The starting design is a 66-residue helical minibinder that lays its first and third helices against an RCK N-terminal domain-containing protein from Acidithiobacillaceae.

Target sequence: MPLKDHYIIVGDTPLARNSYRQLKDRGQVVRVILLRQPDDTYFQAEDVIIGDASDTDVLNQVQANVAAAVLALRADDSENAFIILATRELQGSAKTVAAVNDSKNLKRVQRVQPDMIIAPQVIGGEVLAMALNGEELSSDAILKMFQGNNQR

Starting design: SDKIKKELKKLLRRVKRYARIFGIDNDDEIIEIIRYLEELIKNGDDDIDVKELWRDMKKQLIKSMQ

Predicted structure:
């Protein structure tokens, strides 16, 4: 029953909620870190931990050092960067994913070297432009949109 | 106490490291909070909530990055 190879989602944004559902639908074990108790029952109560994920003590409560990934999906881009740094302080093998909600913060978040960056409005605009210009969406092009050091 | 002092030293190292990563280690406000942490460590005050202090310093780090 010990946690291992699980997914840790930080935040209660629409992206965090969708990511939780998609991972749970695929049979994954997920824990969610929130600053305050949610108003609804979207997250299963047993999956929720209340705390500040930039605090390594909070990450230790969900055994982030042996997680498959930590997903920093809060609305504040600087908070997401601090969550990635706190995860790195544990010196585990978890993949790190950071949301970037304002493109002005992309380079700031890149400084903390997450394994993946998800910038939905940047990716959405890029995909839309490619489709309208008749450009082909290859699997390789899509994967590169999520790599932390390749995003613009 | 020795436990509080140890926690404050960890916080100081974290603040310095994060400031360097974000390129704000020469910001006057960051220099001031580093000196404040150094003073707290020196004086050995046992009545410090280190978790709350980190939250306050995180807010200043964010402000200095803008």
């Amino acid at each position: 029953m010990p946690l291992k190879d699980h997914y840790i989602i930080v935040g209660d944004t629409p992206l965090a909620r969708n990511s939780y559902r998609q991972l749970k639908d695929r049979g994954q074990v997920v824990r969610v870190i929130l600053l305050r108790q949610p108003d609804d029952t979207y997250f299963q109560a047993e999956d929720v931990i209340i705390g500040d994920a930039s605090d390594t003590d909070v990450l230790n409560q969900v055994q982030a050092n042996v997680a498959a990934a930590v997903l920093a999906l809060r609305a504040d881009d600087s908070e997401n960067a601090f969550i990635i740094l706190a995860t790195r302080e544990l010196q585990g093998s978890a993949k790190t994913v950071a949301a970037v909600n304002d493109s002005k913060n992309l380079k700031r978040v890149q400084r903390v070297q997450p394994d993946m960056i998800i910038a939905p409005q940047v990716i959405g605009g890029e995909v839309l432009a490619m489709a309208l210009n008749g450009e082909e969406l290859s699997s390789d092009a899509i994967l590169k949109m999520f790599q932390g050091n390749n995003q613009r | 106490s020795d436990k509080i002092k140890k926690e404050l030293k960890k916080l100081l190292r974290r603040v310095k490291r994060y400031a360097r990563i974000f390129g704000i280690d020469n910001d006057d406000e960051i220099i001031e909070i580093i000196r404040y942490l150094e003073e707290l460590i020196k004086n050995g005050d046992d009545d410090i909530d280190v978790k709350e202090l980190w939250r306050d310093m995180k807010k200043q780090l964010i402000k200095s990055m803008q």

Every structure and binding effect described here is computed rather than measured.

The binder covers a hydrophobic patch around the target's F82 and L85. From helix 1, Y18 and F22 rest on both residues and I21 on L85, while L61, I62 and M65 of helix 3 gather around F82. The rim is charged: the binder's R14 pairs with the target's E89, its K51 with D55 and D57, and its K58 with D52 and E79. Each mutant is made from the best design so far, and its swaps are kept only if predicted binding improves.

With K51→I in helix 3, the binder is predicted to hold the target more loosely. The lysine forms salt bridges with the target's D55 and D57, whereas isoleucine finds no lasting partner. A short hydrocarbon side chain has little to offer a pair of carboxylates, so the lost charge pairing is the likely cost.

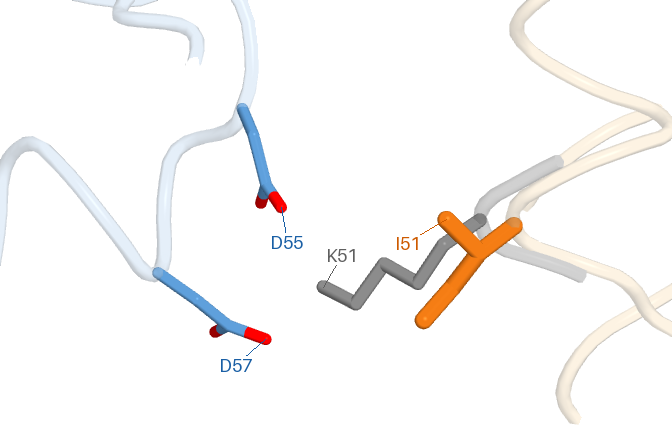
K51→I beside the target's D55 and D57, with the old side chain in gray, the new one in orange and target residues in blue. Each close-up shows one of several predicted models, with close polar atoms joined by dashes; a bond that most other predictions lack is treated as absent in the text.

Carrying R17→N in helix 1, the binder is about unchanged in predicted binding. The arginine only grazes the target's L85 and E89, and the shorter asparagine makes no steady contact, so there seems to be little to lose.

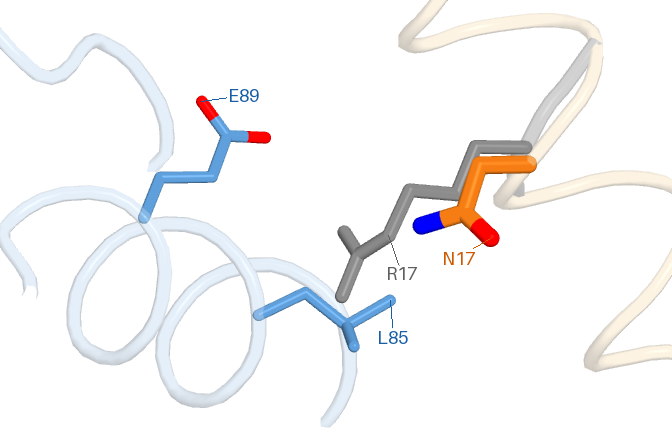
R17→N with the target's L85 and E89.

The K58→S swap in helix 3 hurts predicted binding badly. The lysine bridges the target's D52 and E79, hydrogen-bonds to S54, and lays its aliphatic stem against E79 and F82. Serine keeps only the F82 contact. The binder's R14 and R17 pick up polar contacts elsewhere, but these apparently cannot replace an amine seated between two acids.

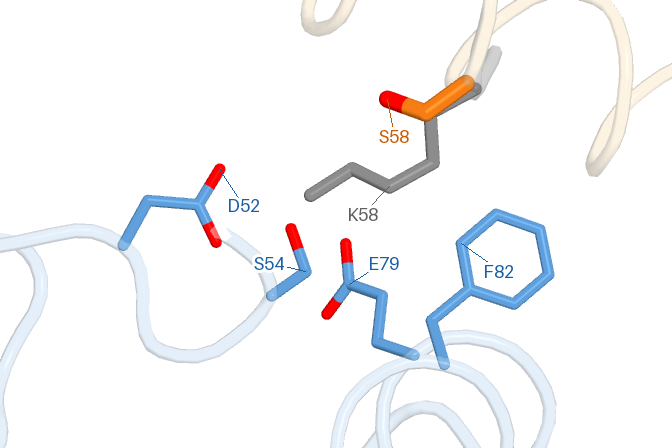
K58→S with the target's D52, S54, E79 and F82.

In the model, F22→L/K58→A makes the binder less sticky toward the target. F22 sits among the target's A81, F82, L85, R108 and V112, of which leucine reaches only L85. Alanine at 58 touches F82 but gives up the lysine's polar network. Both losses plausibly matter, though this mutant cannot apportion them.

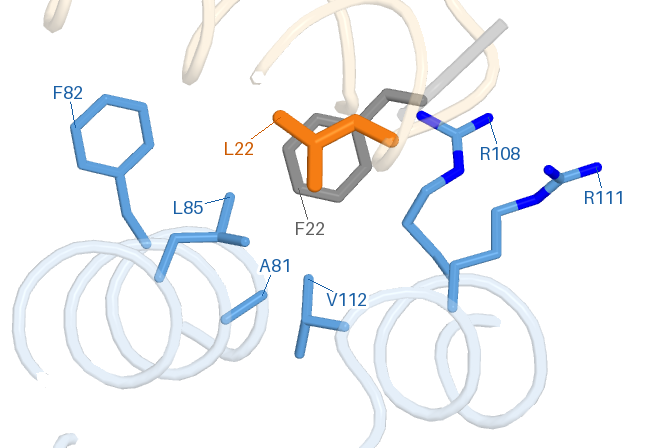
F22→L with the target's A81, F82, L85, R108, R111 and V112.

In the computed complex, the R17→T mutant binds about as favorably as the best design so far. Like asparagine, threonine drops the glancing contact with the target's L85 and E89, again suggesting that position 17 contributes little in this design.

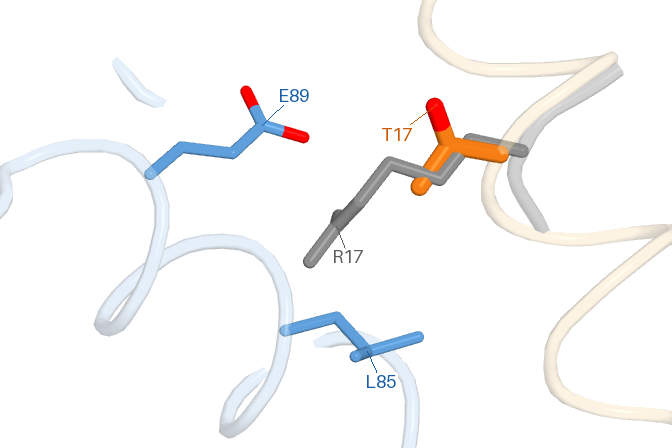
R17→T with the target's L85 and E89.

Once F22→I is made, the binder is expected to bind more loosely. Isoleucine still touches the target's F82 and L85 but misses A81, R108 and V112, and the binder's neighboring I21 lets go of the target's R111. Hydrophobicity alone seems insufficient here, since a compact, branched side chain cannot span the site as the ring does.

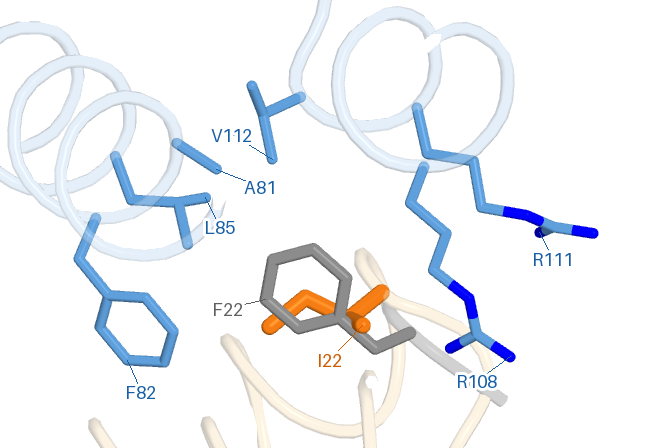
F22→I with the target's A81, F82, L85, R108, R111 and V112.

With I21→V in helix 1, predicted binding is impaired relative to the best design so far. Valine keeps both the packing and the backbone hydrogen bond with the target's R111 but no longer reaches L85. Being one carbon smaller, it probably leaves that edge of the hydrophobic patch less well covered.

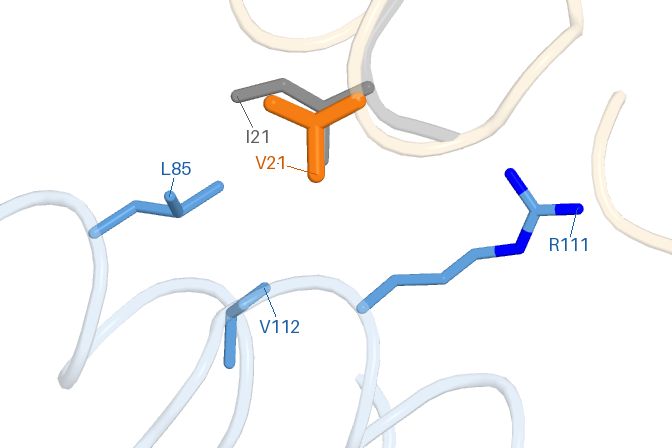
I21→V with the target's L85, R111 and V112.

The E7→R/L61→M pair helps predicted binding. In helix 1, a glutamate with no steady contact becomes an arginine that brushes the target's D57. In helix 3, methionine lies on the target's F82 as leucine did. The binder's R14 and Y18 also gain packing against the target's E89. A more positive charge near the acidic rim could help, as could a more flexible side chain on F82, but neither swap is tested alone. Both are carried forward in the new best design so far.

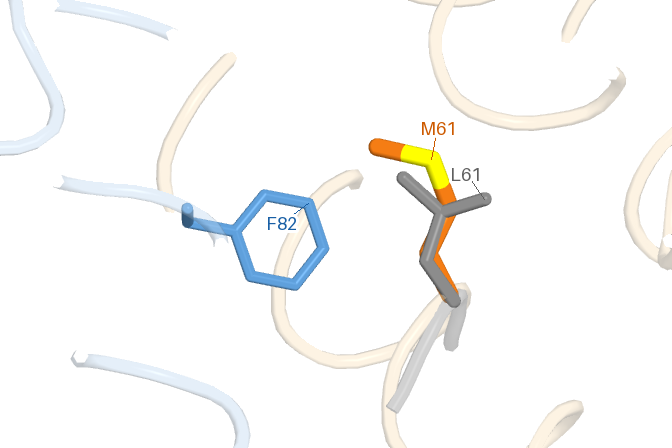
L61→M with the target's F82.

F22→Y leaves the modelled binder less sticky. Tyrosine hydrogen-bonds to the backbone of the target's R108 and stays against R108 and V112, but loses A81, F82 and L85. Satisfying the hydroxyl appears to draw the ring off the hydrophobic patch.

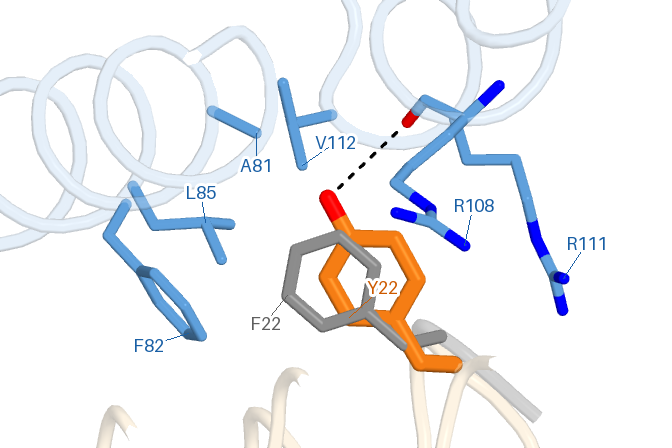
F22→Y with the target's A81, F82, L85, R108, R111 and V112.

The D47→T mutant is computed to bind about as well as the best design so far. Position 47 lies in a binder loop, and neither side chain makes a lasting contact with the target, which fits the lack of effect.

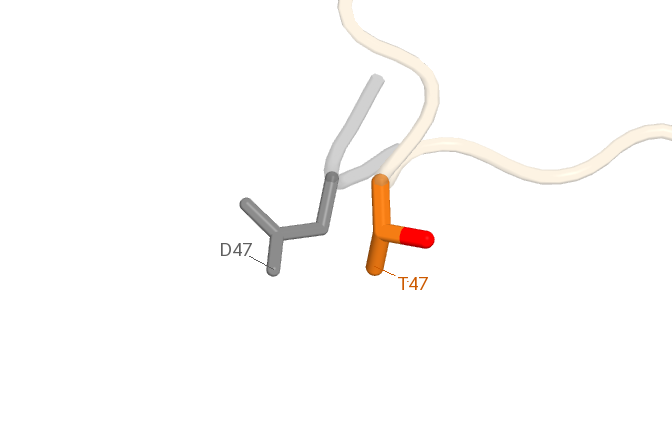
D47→T, with no target residue near enough to be drawn.

With F22→N, the binder is predicted to bind far more loosely. Asparagine merely skims the target's F82, R108 and R111, and the binder's I21 loses its backbone hydrogen bond to R111. A small polar amide presumably leaves bare much of the nonpolar surface that phenylalanine buries.

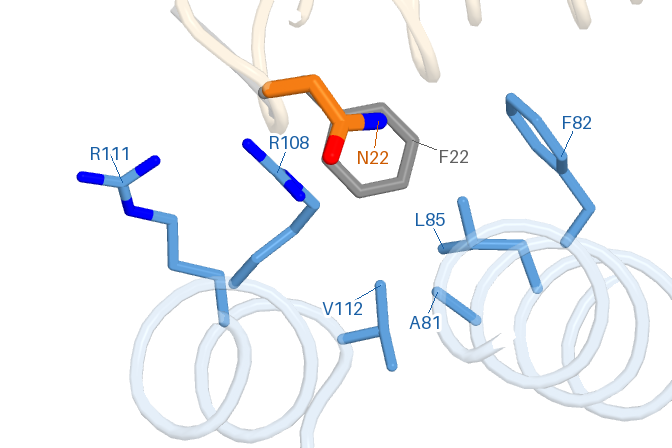
F22→N with the target's A81, F82, L85, R108, R111 and V112.

Carrying I21→F/M65→F, the binder is severely impaired in modelled binding. Position 21 trades packing on the target's R111 for L85, and position 65, at the end of helix 3, trades the target's F82 for S78 while staying on R108. Both keep their backbone hydrogen bonds, but the binder's F22 loses touch with R108. The added rings may crowd the site around F22, though either swap could be chiefly responsible.

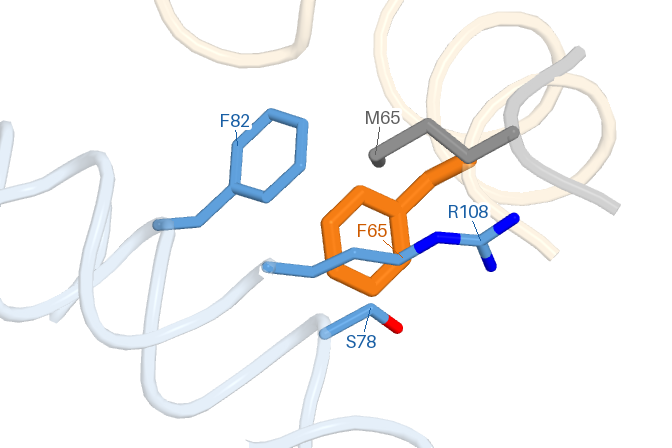
M65→F with the target's S78, F82 and R108.

The I21→M/K51→Y pair greatly hurts predicted binding. Methionine packs against the target's L85 and V112 instead of R111, keeping the backbone hydrogen bond. K51 only grazes the target's D55 and D57 in the best design so far, while tyrosine lies against D52 and D55 and hydrogen-bonds to D52. These contacts do not explain so large a drop. Removing a positive charge beside the aspartates may contribute, but the swaps are not separated.

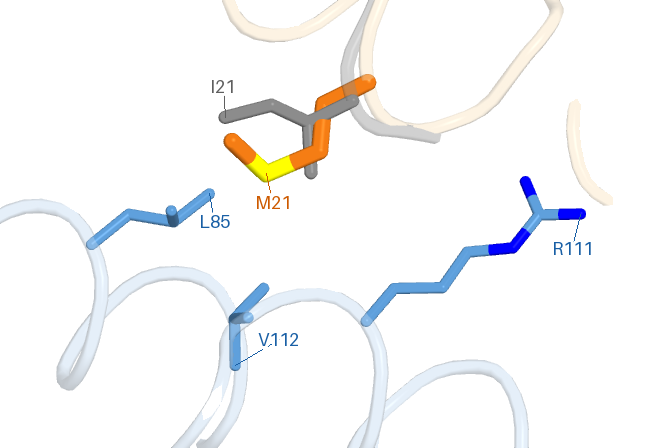
I21→M with the target's L85, R111 and V112.

I62→V in helix 3 leaves the modelled binder about as sticky as before. Valine holds on to the target's F82 and gives up S78, and the binder's M65 slips off F82. These outlying contacts seem to tolerate some trimming.

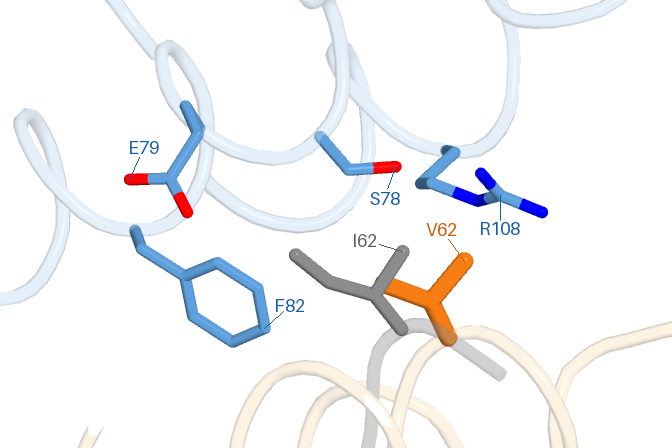
I62→V with the target's S78, E79, F82 and R108.

In the computed complex, R14→H/K51→H binds about as favorably as the best design so far. Histidine at 14 still lies against the target's E89 but loses the salt bridge to it and a hydrogen bond to T56. Histidine at 51 hydrogen-bonds to the target's D55. Meanwhile the binder's K10 engages the target's T56 and D57, so new polar contacts may offset the lost ones.

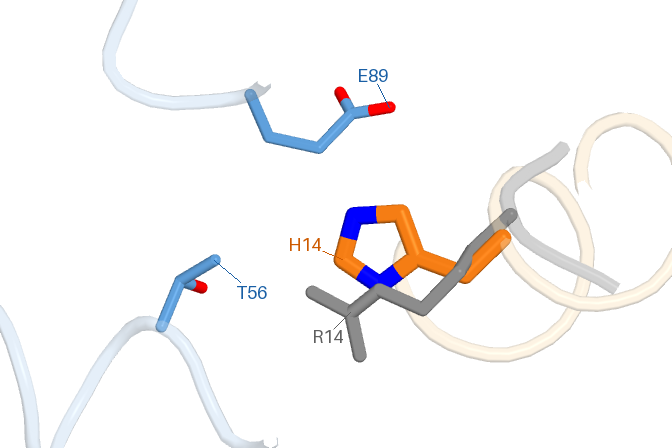
R14→H with the target's T56 and E89.

Once R7→K/R14→E is made, the predicted grip is far looser. Lysine at 7 keeps the charge and loses only a faint contact with the target's D57. Glutamate at 14 gives up the arginine's bonds to the target's T56 and E89 and puts a negative charge next to E89. That repulsion is the likeliest explanation, although neither swap is isolated.

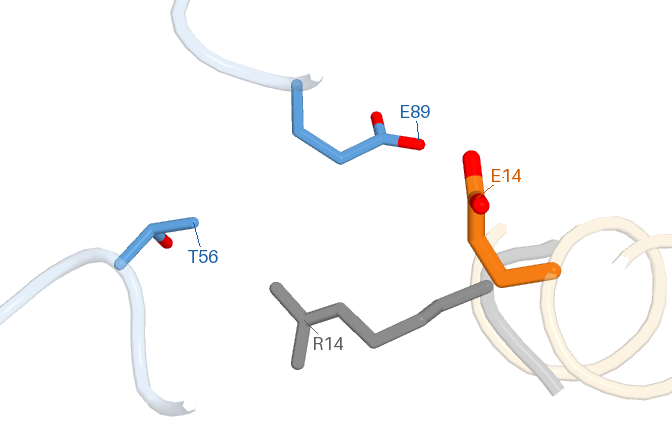
R14→E with the target's T56 and E89.

Carrying K58→H, the binder is strongly impaired in predicted binding. Histidine stays on the target's F82 but makes none of the lysine's bonds to D52, S54 and E79. It is shorter and mostly uncharged at neutral pH, which probably makes it a poor partner for this acidic cluster.

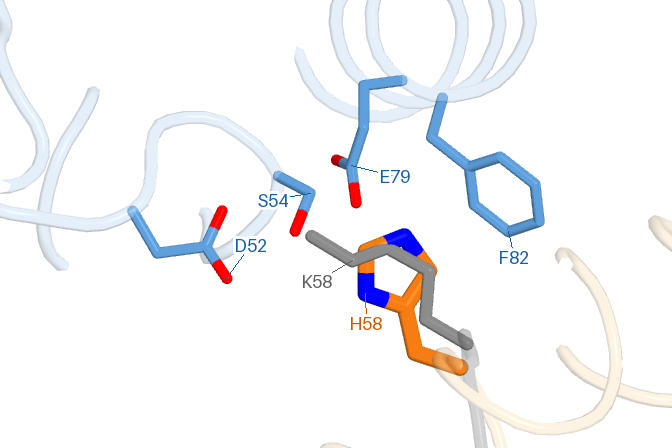
K58→H with the target's D52, S54, E79 and F82.

The K58→F swap hurts computed binding severely. The ring lies against the target's S54, E79 and F82, so packing is retained, yet the salt bridges and hydrogen bond are gone. Taken with serine, alanine and histidine, this suggests that the site needs a positive charge on a long side chain, and that filling the space is no substitute.

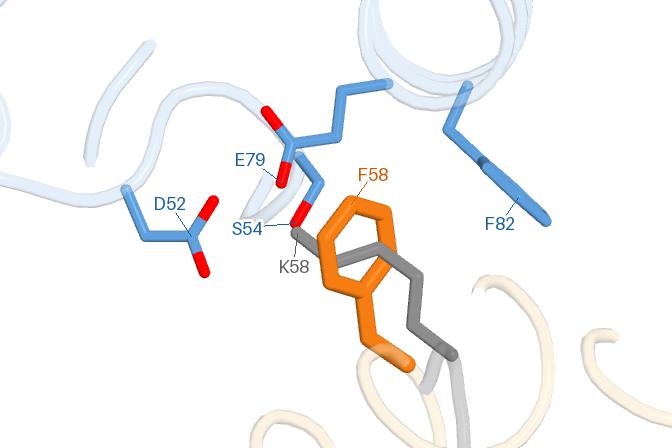
K58→F with the target's D52, S54, E79 and F82.

Y18→D in helix 1 makes the modelled binder stickier toward the target. Tyrosine lies against the target's F82, L85 and E89 and hydrogen-bonds to E89 and the backbone of A86. Aspartate keeps only F82 and L85, so its own contacts do not explain the gain. The binder's R14, one turn away, gives up packing on E89 but keeps that salt bridge, settles against A86, and hydrogen-bonds to the target's backbone at S54 and F82. Removing the ring may make room for the arginine, and the carboxylate may help position it. This swap is kept.

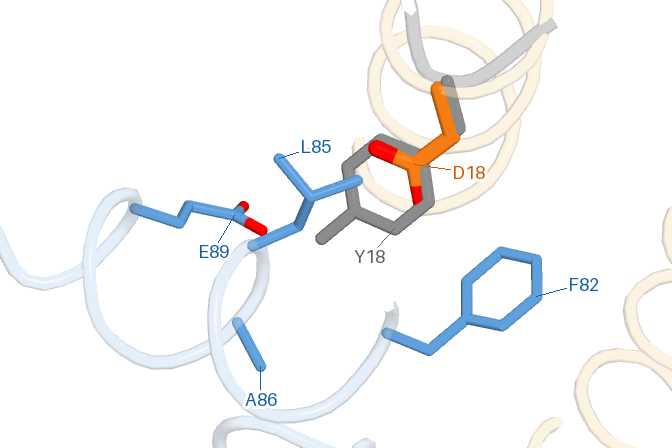
Y18→D with the target's F82, L85, A86 and E89.

The best design overall is therefore E7→R/Y18→D/L61→M. It is predicted to bind far better than the starting design, and its interface is modelled with confidence.

Final design: SDKIKKRLKKLLRRVKRDARIFGIDNDDEIIEIIRYLEELIKNGDDDIDVKELWRDMKKQMIKSMQ

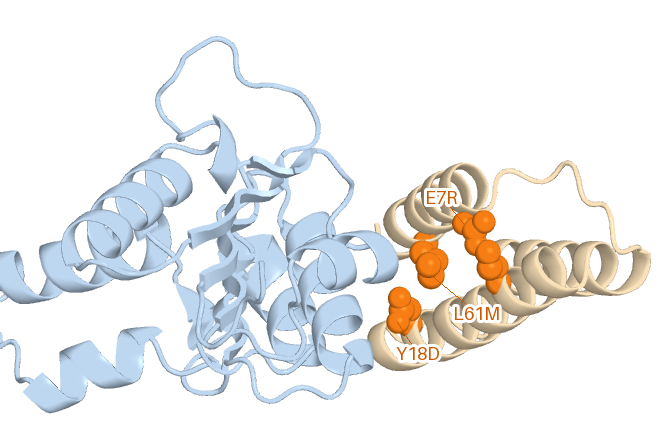
The whole final complex, with the target in pale blue, the binder in pale orange and the side chains changed by E7→R/Y18→D/L61→M as orange spheres.

For this target, the predictions favor a binder that closely covers the F82 and L85 patch and meets the acidic rim with positive charge. Binder position 22 is best served by phenylalanine, which spans the target's A81, F82, L85, R108 and V112, and position 58 by lysine, which ties together the target's D52, S54 and E79. Isoleucine is preferred at 21, while M61, I62 and M65 complete the hydrophobic cover, with valine tolerated at 62. On the rim, the predictions favor keeping the binder's R14 and K51 facing the target's E89 and D55, though histidines at both are tolerated together. Aspartate does better than tyrosine at 18, perhaps through its effect on R14, and R7 and M61 are supported only as a pair. The swaps tried at 17 and 47 make little difference, although R17 does engage the target's L85 and E89 in the final design.

The predictions argue against removing the charge at 58, placing a smaller or more polar side chain at 22, shortening 21 or putting isoleucine at 51. Less certainly, because the evidence comes from paired swaps, they also disfavor an acid at 14, bulky rings at 21 and 65 together, and methionine at 21 combined with tyrosine at 51.